The target is methyltransferase-like protein 9 from Diaphorina citri.

Target sequence: MFVISTQQFEALLGAAFLSRPGLRLIDLGAGDGATTRKMAPFFERIYATEISRPMKWILDKSGYTVLDLAEWQSHKYDVIACLNLLDRCESPIQLLTEVKGALVPNGRVLIALSLPYAPYVESSK

Starting nanobody, numbered sequentially rather than by an antibody scheme: QVQLVESGGGSVQAGGSLRLSCAASGNTSSIQVMGWFRQGPGKEREGVASIITATGSAYYTDSVKGRFTISQDNAKNTIYLQMNSLKPEDTAMYFCAGKVNYRGGPLNPDGYNYWGRGTQVTVSS

The predicted pose of the binder on its target:
Amino acid sequence: MFVISTQQFEALLGAAFLSRPGLRLIDLGAGDGATTRKMAPFFERIYATEISRPMKWILDKSGYTVLDLAEWQSHKYDVIACLNLLDRCESPIQLLTEVKGALVPNGRVLIALSLPYAPYVESSK
Amino acid sequence: QVQLVESGGGSVQAGGSLRLSCAASGNTSSIQVMGWFRQGPGKEREGVASIITATGSAYYTDSVKGRFTISQDNAKNTIYLQMNSLKPEDTAMYFCAGKVNYRGGPLNPDGYNYWGRGTQVTVSS
Repeated sequence: MFVISTQQFEALLGAAFLSRPGLRLIDLGAGDGATTRKMAPFFERIYATEISRPMKWILDKSGYTVLDLAEWQSHKYDVIACLNLLDRCESPIQLLTEVKGALVPNGRVLIALSLPYAPYVESSK
Repeated sequence: QVQLVESGGGSVQAGGSLRLSCAASGNTSSIQVMGWFRQGPGKEREGVASIITATGSAYYTDSVKGRFTISQDNAKNTIYLQMNSLKPEDTAMYFCAGKVNYRGGPLNPDGYNYWGRGTQVTVSS
């Protein structure tokens, strides 16, 4: 599992960007929200997806809006975090397309991949 | 079990300055955001300024931008509010608060878990 500190998150996204009011975050595959907590202080509204019922309950109790996998794309976000999901999903290109469609203009995406994951398929090109 | 103790309140003429302090004690390691809130006569409690303890990033309500500065001394578990160019409209009871769970943005009082007893600030014309 990828772990990020609040300081690392700020450095990656930019302090100027994160100082804006009204920011919305979604954490895709948030688990129990341990990493979500590190990102959360900057945001007015925090959304999460997670399939595990116990984890959904923990996330909801933390004050996050837990969305179904079919529903999360109906919102727009300033930041989308995909920290421990992309190397486990069956269709990573489709997921990234969905992420692009759910971002506001000039939104940010934070992605983490486990190494040594096979390089992004520069294959078929 | 966090205790928050405010100090530095008092009376001052318009245009004057005051510096509020809030010392936190107890199990403070879980607090991610510290903030100042105020409640004036006949008004609801509103956010004034807050600071993310890990990064020092600060947020201000519009009516105090450029006049008030929040700061922290993490070695002393203390935050400060430097209040310059005070106006009669700034008259209020000022409360220190600490945020552990994330519900709403950094200036939303409903998201704060720990509260001090408050210190009165009175600005005379």

Nothing here is measured experimentally; all structures and binding effects are computational predictions.

In the event of N108D, affinity for the target will probably decrease. Asn108, in the nanobody's CDR3, only grazes the target's Glu44, and with aspartate in its place the complex cannot be modelled reliably. Repulsion between neighboring carboxylates may be responsible in this setting. The starting design remains the template, the best design so far and the one on which the next mutant is built.

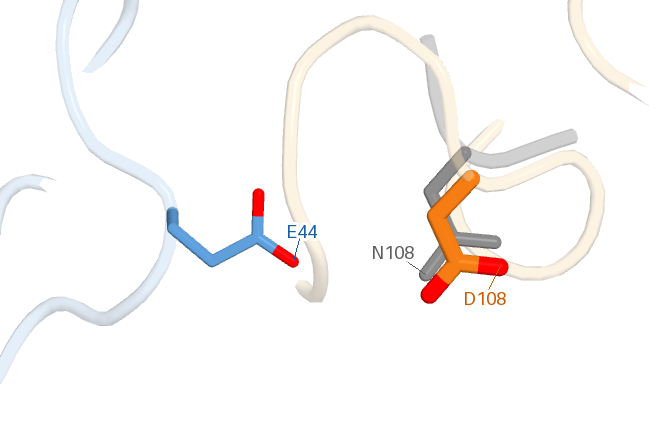
N108D near the target's Glu44, with the old side chain in gray, the new one in orange and target residues in blue. These views use one predicted model apiece and draw its polar contacts as dashes; the text goes by what most predictions agree on, which may be fewer bonds.

Our model suggests that T28I has little effect on recognition of the target. Neither threonine nor isoleucine at this CDR1 position makes a lasting contact with the target, so the added hydrophobic surface has no evident partner. The substitution is not kept.

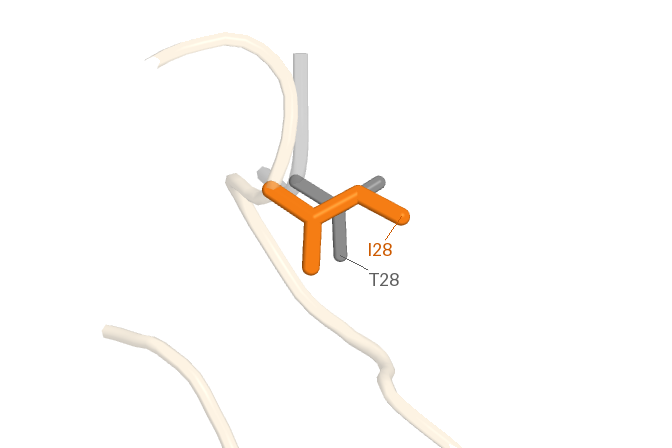
T28I, with no target residue near enough to be drawn.

Under Y102G, the interface is predicted to become stronger. The ring of Tyr102 in CDR3 rests against the target's Ala40, Pro41, Ile46 and Tyr64. Glycine gives up this packing and instead forms a main-chain hydrogen bond with the backbone of the target's Ser62. Its flexibility may let the loop settle differently, though the contacts do not show why this should outweigh the loss of the ring. The mutant becomes the template.

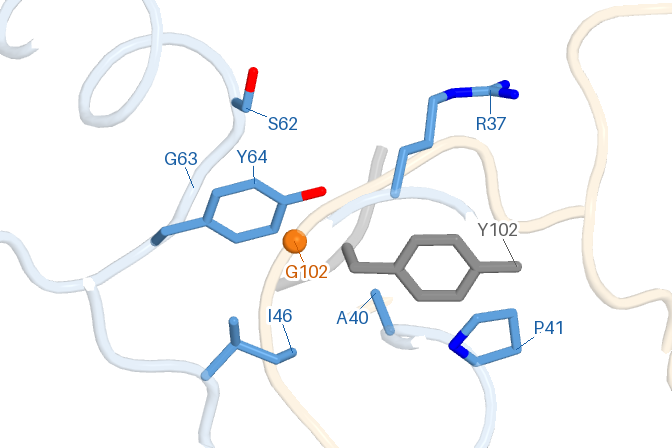
Y102G among the target's Arg37, Ala40, Pro41, Ile46, Ser62, Gly63 and Tyr64.

With A54G, the modelled association with the target seems to deteriorate. Ala54 in CDR2 meets a target helix, touching Thr6 and making a hydrogen bond to Gln7 through its own backbone. Glycine keeps the hydrogen bond but loses the Thr6 contact, suggesting that even a methyl group provides useful packing here. Alanine is retained.

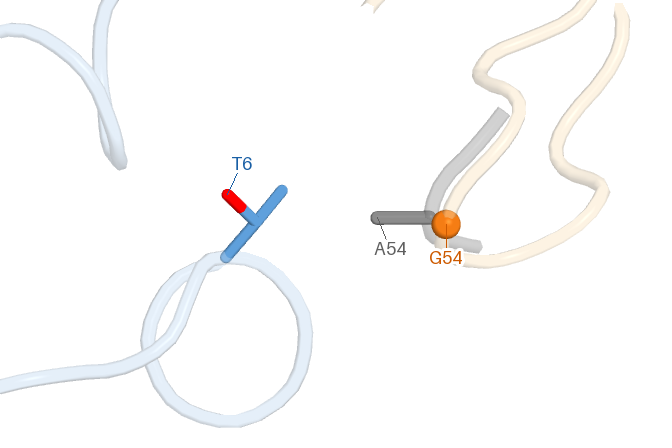
A54G beside the target's Thr6.

In the event of G105N, affinity will probably fall sharply. Gly105 in CDR3 uses its backbone to hydrogen-bond with Glu44, in a target loop, and the asparagine mutant has no dependable predicted binding mode. A side chain may crowd this close approach, or CDR3 may need a backbone conformation that glycine adopts most easily. The template is unchanged.

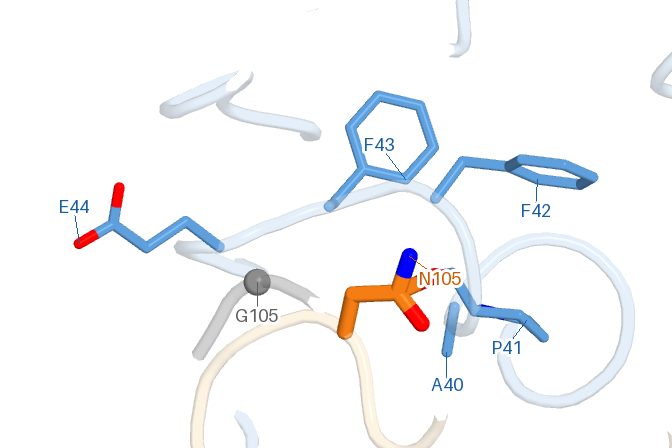
G105N beside the target's Ala40, Pro41, Phe42, Phe43 and Glu44.

Our model suggests that G105S hinders recognition of the target. Serine does less harm than asparagine, but the defined arrangement in which Gly105 reaches the target's Glu44 again gives way to an uncertain one. That even a small side chain is costly supports a need for glycine's compactness or flexibility. Gly105 stays.

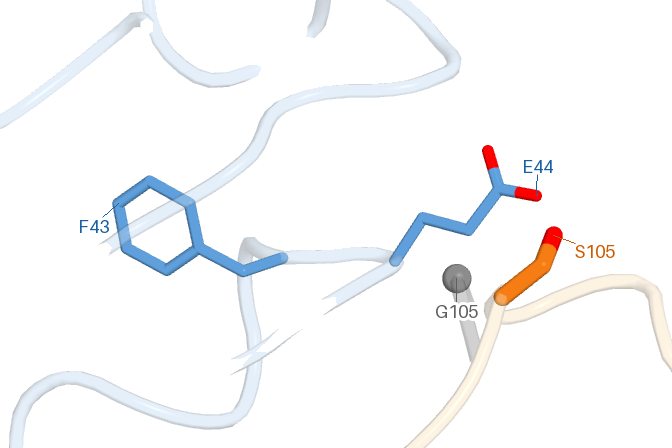
G105S near the target's Phe43 and Glu44.

Under P106R, the interface is expected to become much stronger. Pro106 in CDR3 merely brushes the target's Pro41, whereas arginine hydrogen-bonds to the backbone of the target's Ser19 and Phe42. Its long side chain and guanidinium group are well suited to reaching exposed carbonyl oxygens. These bonds apparently outweigh those lost elsewhere, from the binder's Tyr59 to the target's Leu18 and from the binder's Gly105 and Asn108 to the target's Glu44. The new template carries Y102G/P106R.

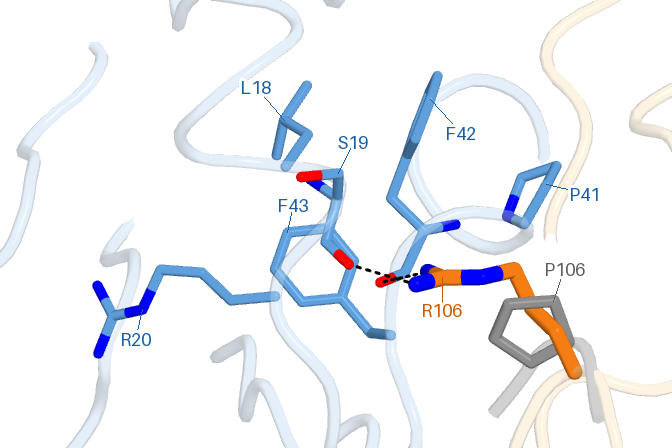
P106R among the target's Leu18, Ser19, Arg20, Pro41, Phe42 and Phe43.

With R106M, the predicted association seems to weaken. Methionine lies against the target's Pro41 and Phe42 but cannot reproduce arginine's hydrogen bonds, and the nanobody shifts. Its Tyr59 gains contacts with the target's Glu10, Ala15 and Phe42, while its Ser30 and Gln32 lose contacts with the target's Arg37, and its Ile52 leaves the target's Pro41. Since both proline and methionine fare worse, the polar tip of arginine probably matters more than nonpolar bulk. Arg106 is retained.

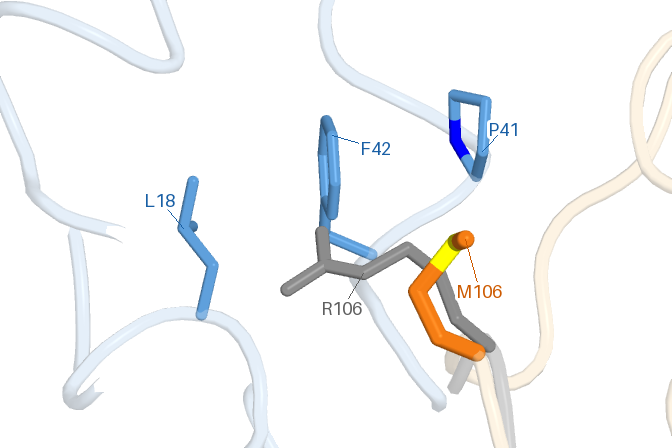
R106M near the target's Leu18, Pro41 and Phe42, with the old binder superimposed on the new pose.

In the event of A54L, affinity for the target will probably drop. Despite its size, leucine makes only glancing contact with the target's Thr6 and Gln7, and both the packing and the backbone hydrogen bond of Ala54 are lost. Together with A54G, this suggests a close fit against the helix, in which a methyl group helps but a larger branched chain holds the backbone away. The template keeps alanine.

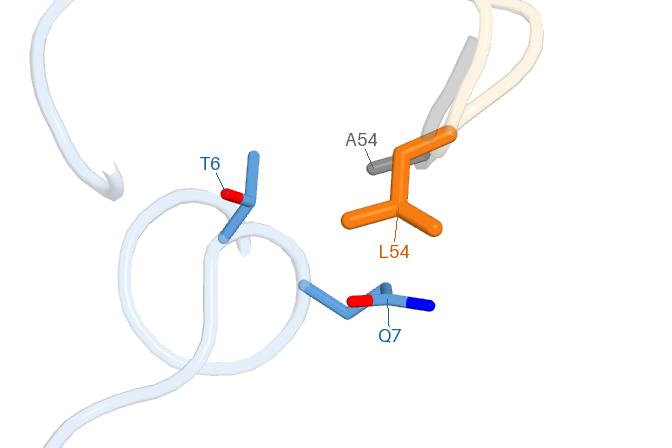
A54L beside the target's Thr6 and Gln7.

Our model suggests that G104R impairs recognition of the target. This CDR3 position makes a backbone-to-backbone hydrogen bond with the target's Glu44 in both designs, and arginine forms no salt bridge with the nearby acid. The binder's Arg106 gains a bond to the backbone of the target's Leu18, but its Gly102 loses the bond to the target's Ser62. Replacing glycine may therefore disturb the loop without adding a useful side-chain contact. The mutant is set aside.

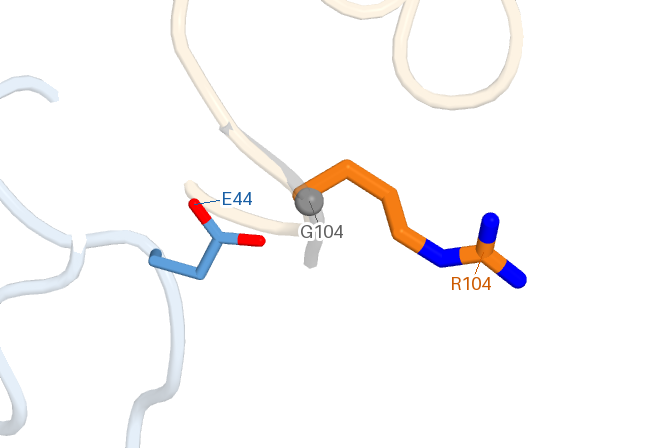
G104R beside the target's Glu44.

Under K99I/G102Y/N108D, the computed interface becomes much stronger. All three substitutions lie in CDR3, and positions 99 and 108 have no persistent target contact before or after. The restored Tyr102 trades glycine's bond to the target's Ser62 for packing against Ala40, Pro41 and Ile46 and a hydrogen bond to the backbone of Phe43. The binder's Gln32 and Asn101 gain hydrogen bonds to the target's Arg37, and its Tyr59 regains the bond to the target's Leu18. Meanwhile, the binder's Gln32 and Val33 come away from the target's Pro41, and its Gly104 loses the bond to the target's Glu44.

The gain cannot be assigned to any one substitution. Asp108 was unfavorable in the starting design, and tyrosine at 102 was once outdone by glycine, so the effect of a residue appears to depend on the rest of the loop. This mutant, which keeps Arg106, becomes the template.

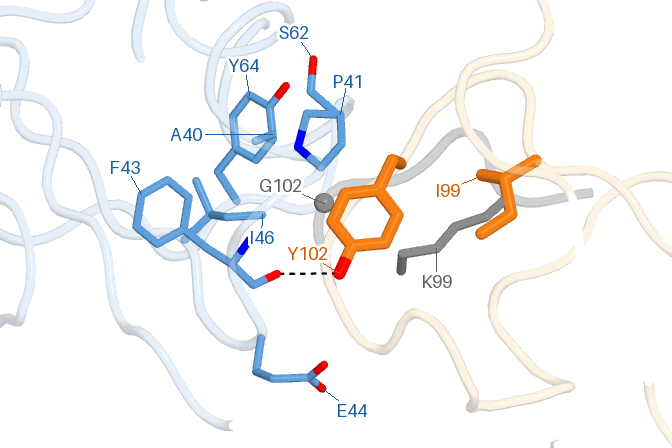
G102Y and K99I, shown with the target's Ala40, Pro41, Phe43, Glu44, Ile46, Ser62 and Tyr64.

With S57M, the predicted association seems to hold. Ser57 in CDR2 hydrogen-bonds to the target's Glu10, while methionine spreads over the target's Glu10, Ala15, Leu18, Ser19 and Phe42. The broader packing may simply offset the lost polar bond, so touching more of the target need not be an improvement. The template keeps serine.

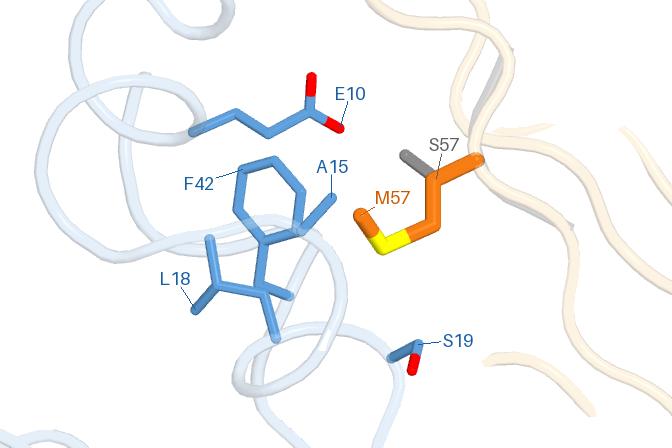
S57M among the target's Glu10, Ala15, Leu18, Ser19 and Phe42.

In the event of T55Y, affinity will probably decrease greatly. Thr55 in CDR2 nestles against Thr6, Gln7 and Glu10 on the target helix, and with tyrosine no convincing placement of the nanobody emerges. The aromatic ring is likely too large for this spot, much as leucine seems to be at the adjacent position. Threonine stays.

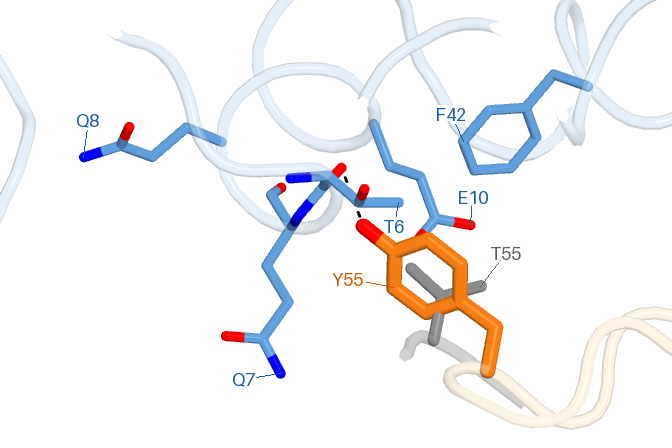
T55Y near the target's Thr6, Gln7, Gln8, Glu10 and Phe42.

Our model suggests that Y102E severely hinders recognition of the target. Glutamate still touches the target's Ala40 but loses tyrosine's contacts with Pro41, Ile46 and the Phe43 backbone. The binder's Gln32 and Val100 also lose their hold on the target's Arg37. New contacts, from the binder's Gln32 and Val33 to the target's Pro41 and from its Arg106 to the target's Leu18, do not compensate. A carboxylate is probably a poor match for this largely nonpolar patch, and Tyr102 is retained.

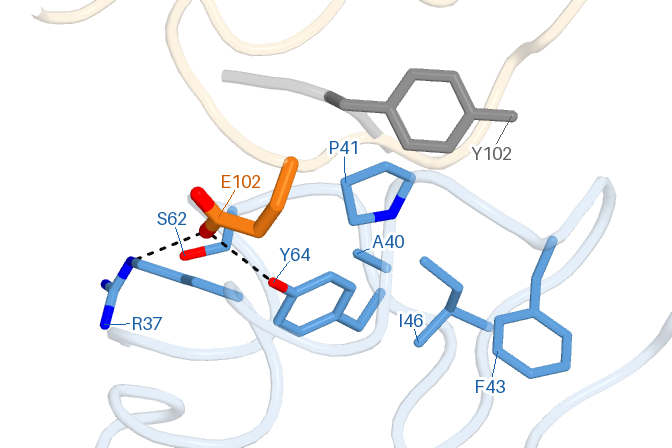
Y102E among the target's Arg37, Ala40, Pro41, Phe43, Ile46, Ser62 and Tyr64.

Under S30D, the interface is expected to become neither appreciably stronger nor weaker. Ser30 in CDR1 has only marginal contact with the target's Arg37. Aspartate makes a hydrogen bond to that residue, but through its own backbone, and the opposite charges form no salt bridge. This may explain the lack of benefit. The substitution is not carried forward.

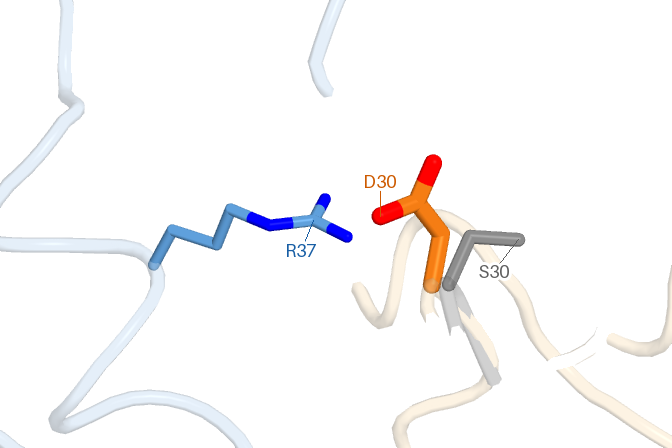
S30D beside the target's Arg37.

With Y102R, the modelled association seems to deteriorate markedly. Arginine only skims the target's Ala40, Ser62 and Tyr64, replacing neither the ring's packing nor its hydrogen bond. The binder's Gln32, Val100 and Asn101 lose their hydrogen bonds to the target's Arg37. Its Val33, Asn101 and Arg103 pick up contacts with the target's Pro41, Arg37 and Ser62, respectively, without making up the loss. Either charge thus appears unsuitable here, and tyrosine may also help position the residues that engage Arg37. The template is unchanged.

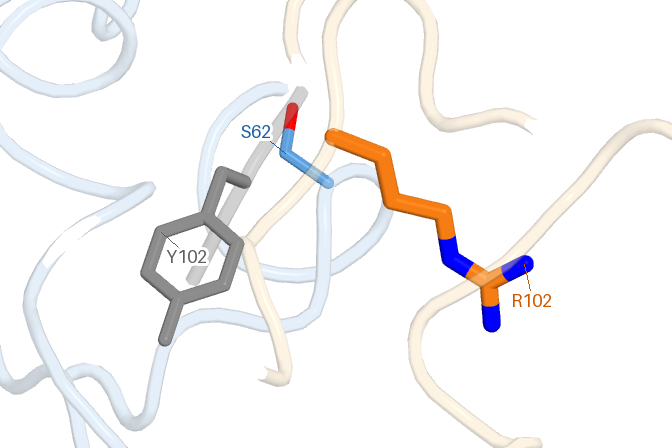
Y102R near the target's Ser62, with the old binder superimposed on the new pose.

The best design overall is K99I/P106R/N108D, with the original Tyr102 restored. It is predicted to bind far better than the starting nanobody, and its interface is modelled with confidence.

Final sequence: QVQLVESGGGSVQAGGSLRLSCAASGNTSSIQVMGWFRQGPGKEREGVASIITATGSAYYTDSVKGRFTISQDNAKNTIYLQMNSLKPEDTAMYFCAGIVNYRGGRLDPDGYNYWGRGTQVTVSS

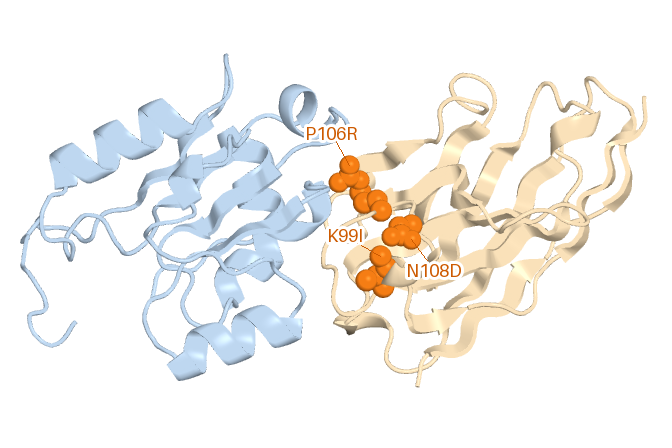
The final complex, with the target in pale blue, the binder in pale orange and side chains that differ from the start as orange spheres.

The predictions favor a binder whose CDR3 combines aromatic packing with hydrogen bonds to the target's backbone. In the final loop, Tyr102 covers the target's Ala40, Pro41 and Ile46 and bonds to Phe43. Glycine is workable there in an earlier context, but glutamate and arginine are strongly disfavored. Position 106 favors arginine over nonpolar residues; in the final model it bonds to the backbone of the target's Pro41 and Phe42 and forms a salt bridge with Glu44. The binder's Gln32, Val100 and Asn101 supply hydrogen bonds to the target's Arg37. Ile99 and Asp108 accompany this arrangement, but their separate contributions are unresolved.

In CDR2, the predictions favor compact residues, Ala54 and Thr55, against the target helix bearing Thr6 and Gln7. Beside them, the binder's Ile52 rests on the target's Pro41 and Phe42, and its Tyr59 bonds to the backbone of the target's Leu18. Position 57 accepts either serine or methionine, and the changes tried at 28 and 30 offer little. The changes to avoid are added bulk at 54 or 55, removal of the methyl group at 54, a charge at 102, and replacement of the glycines at 104 and 105.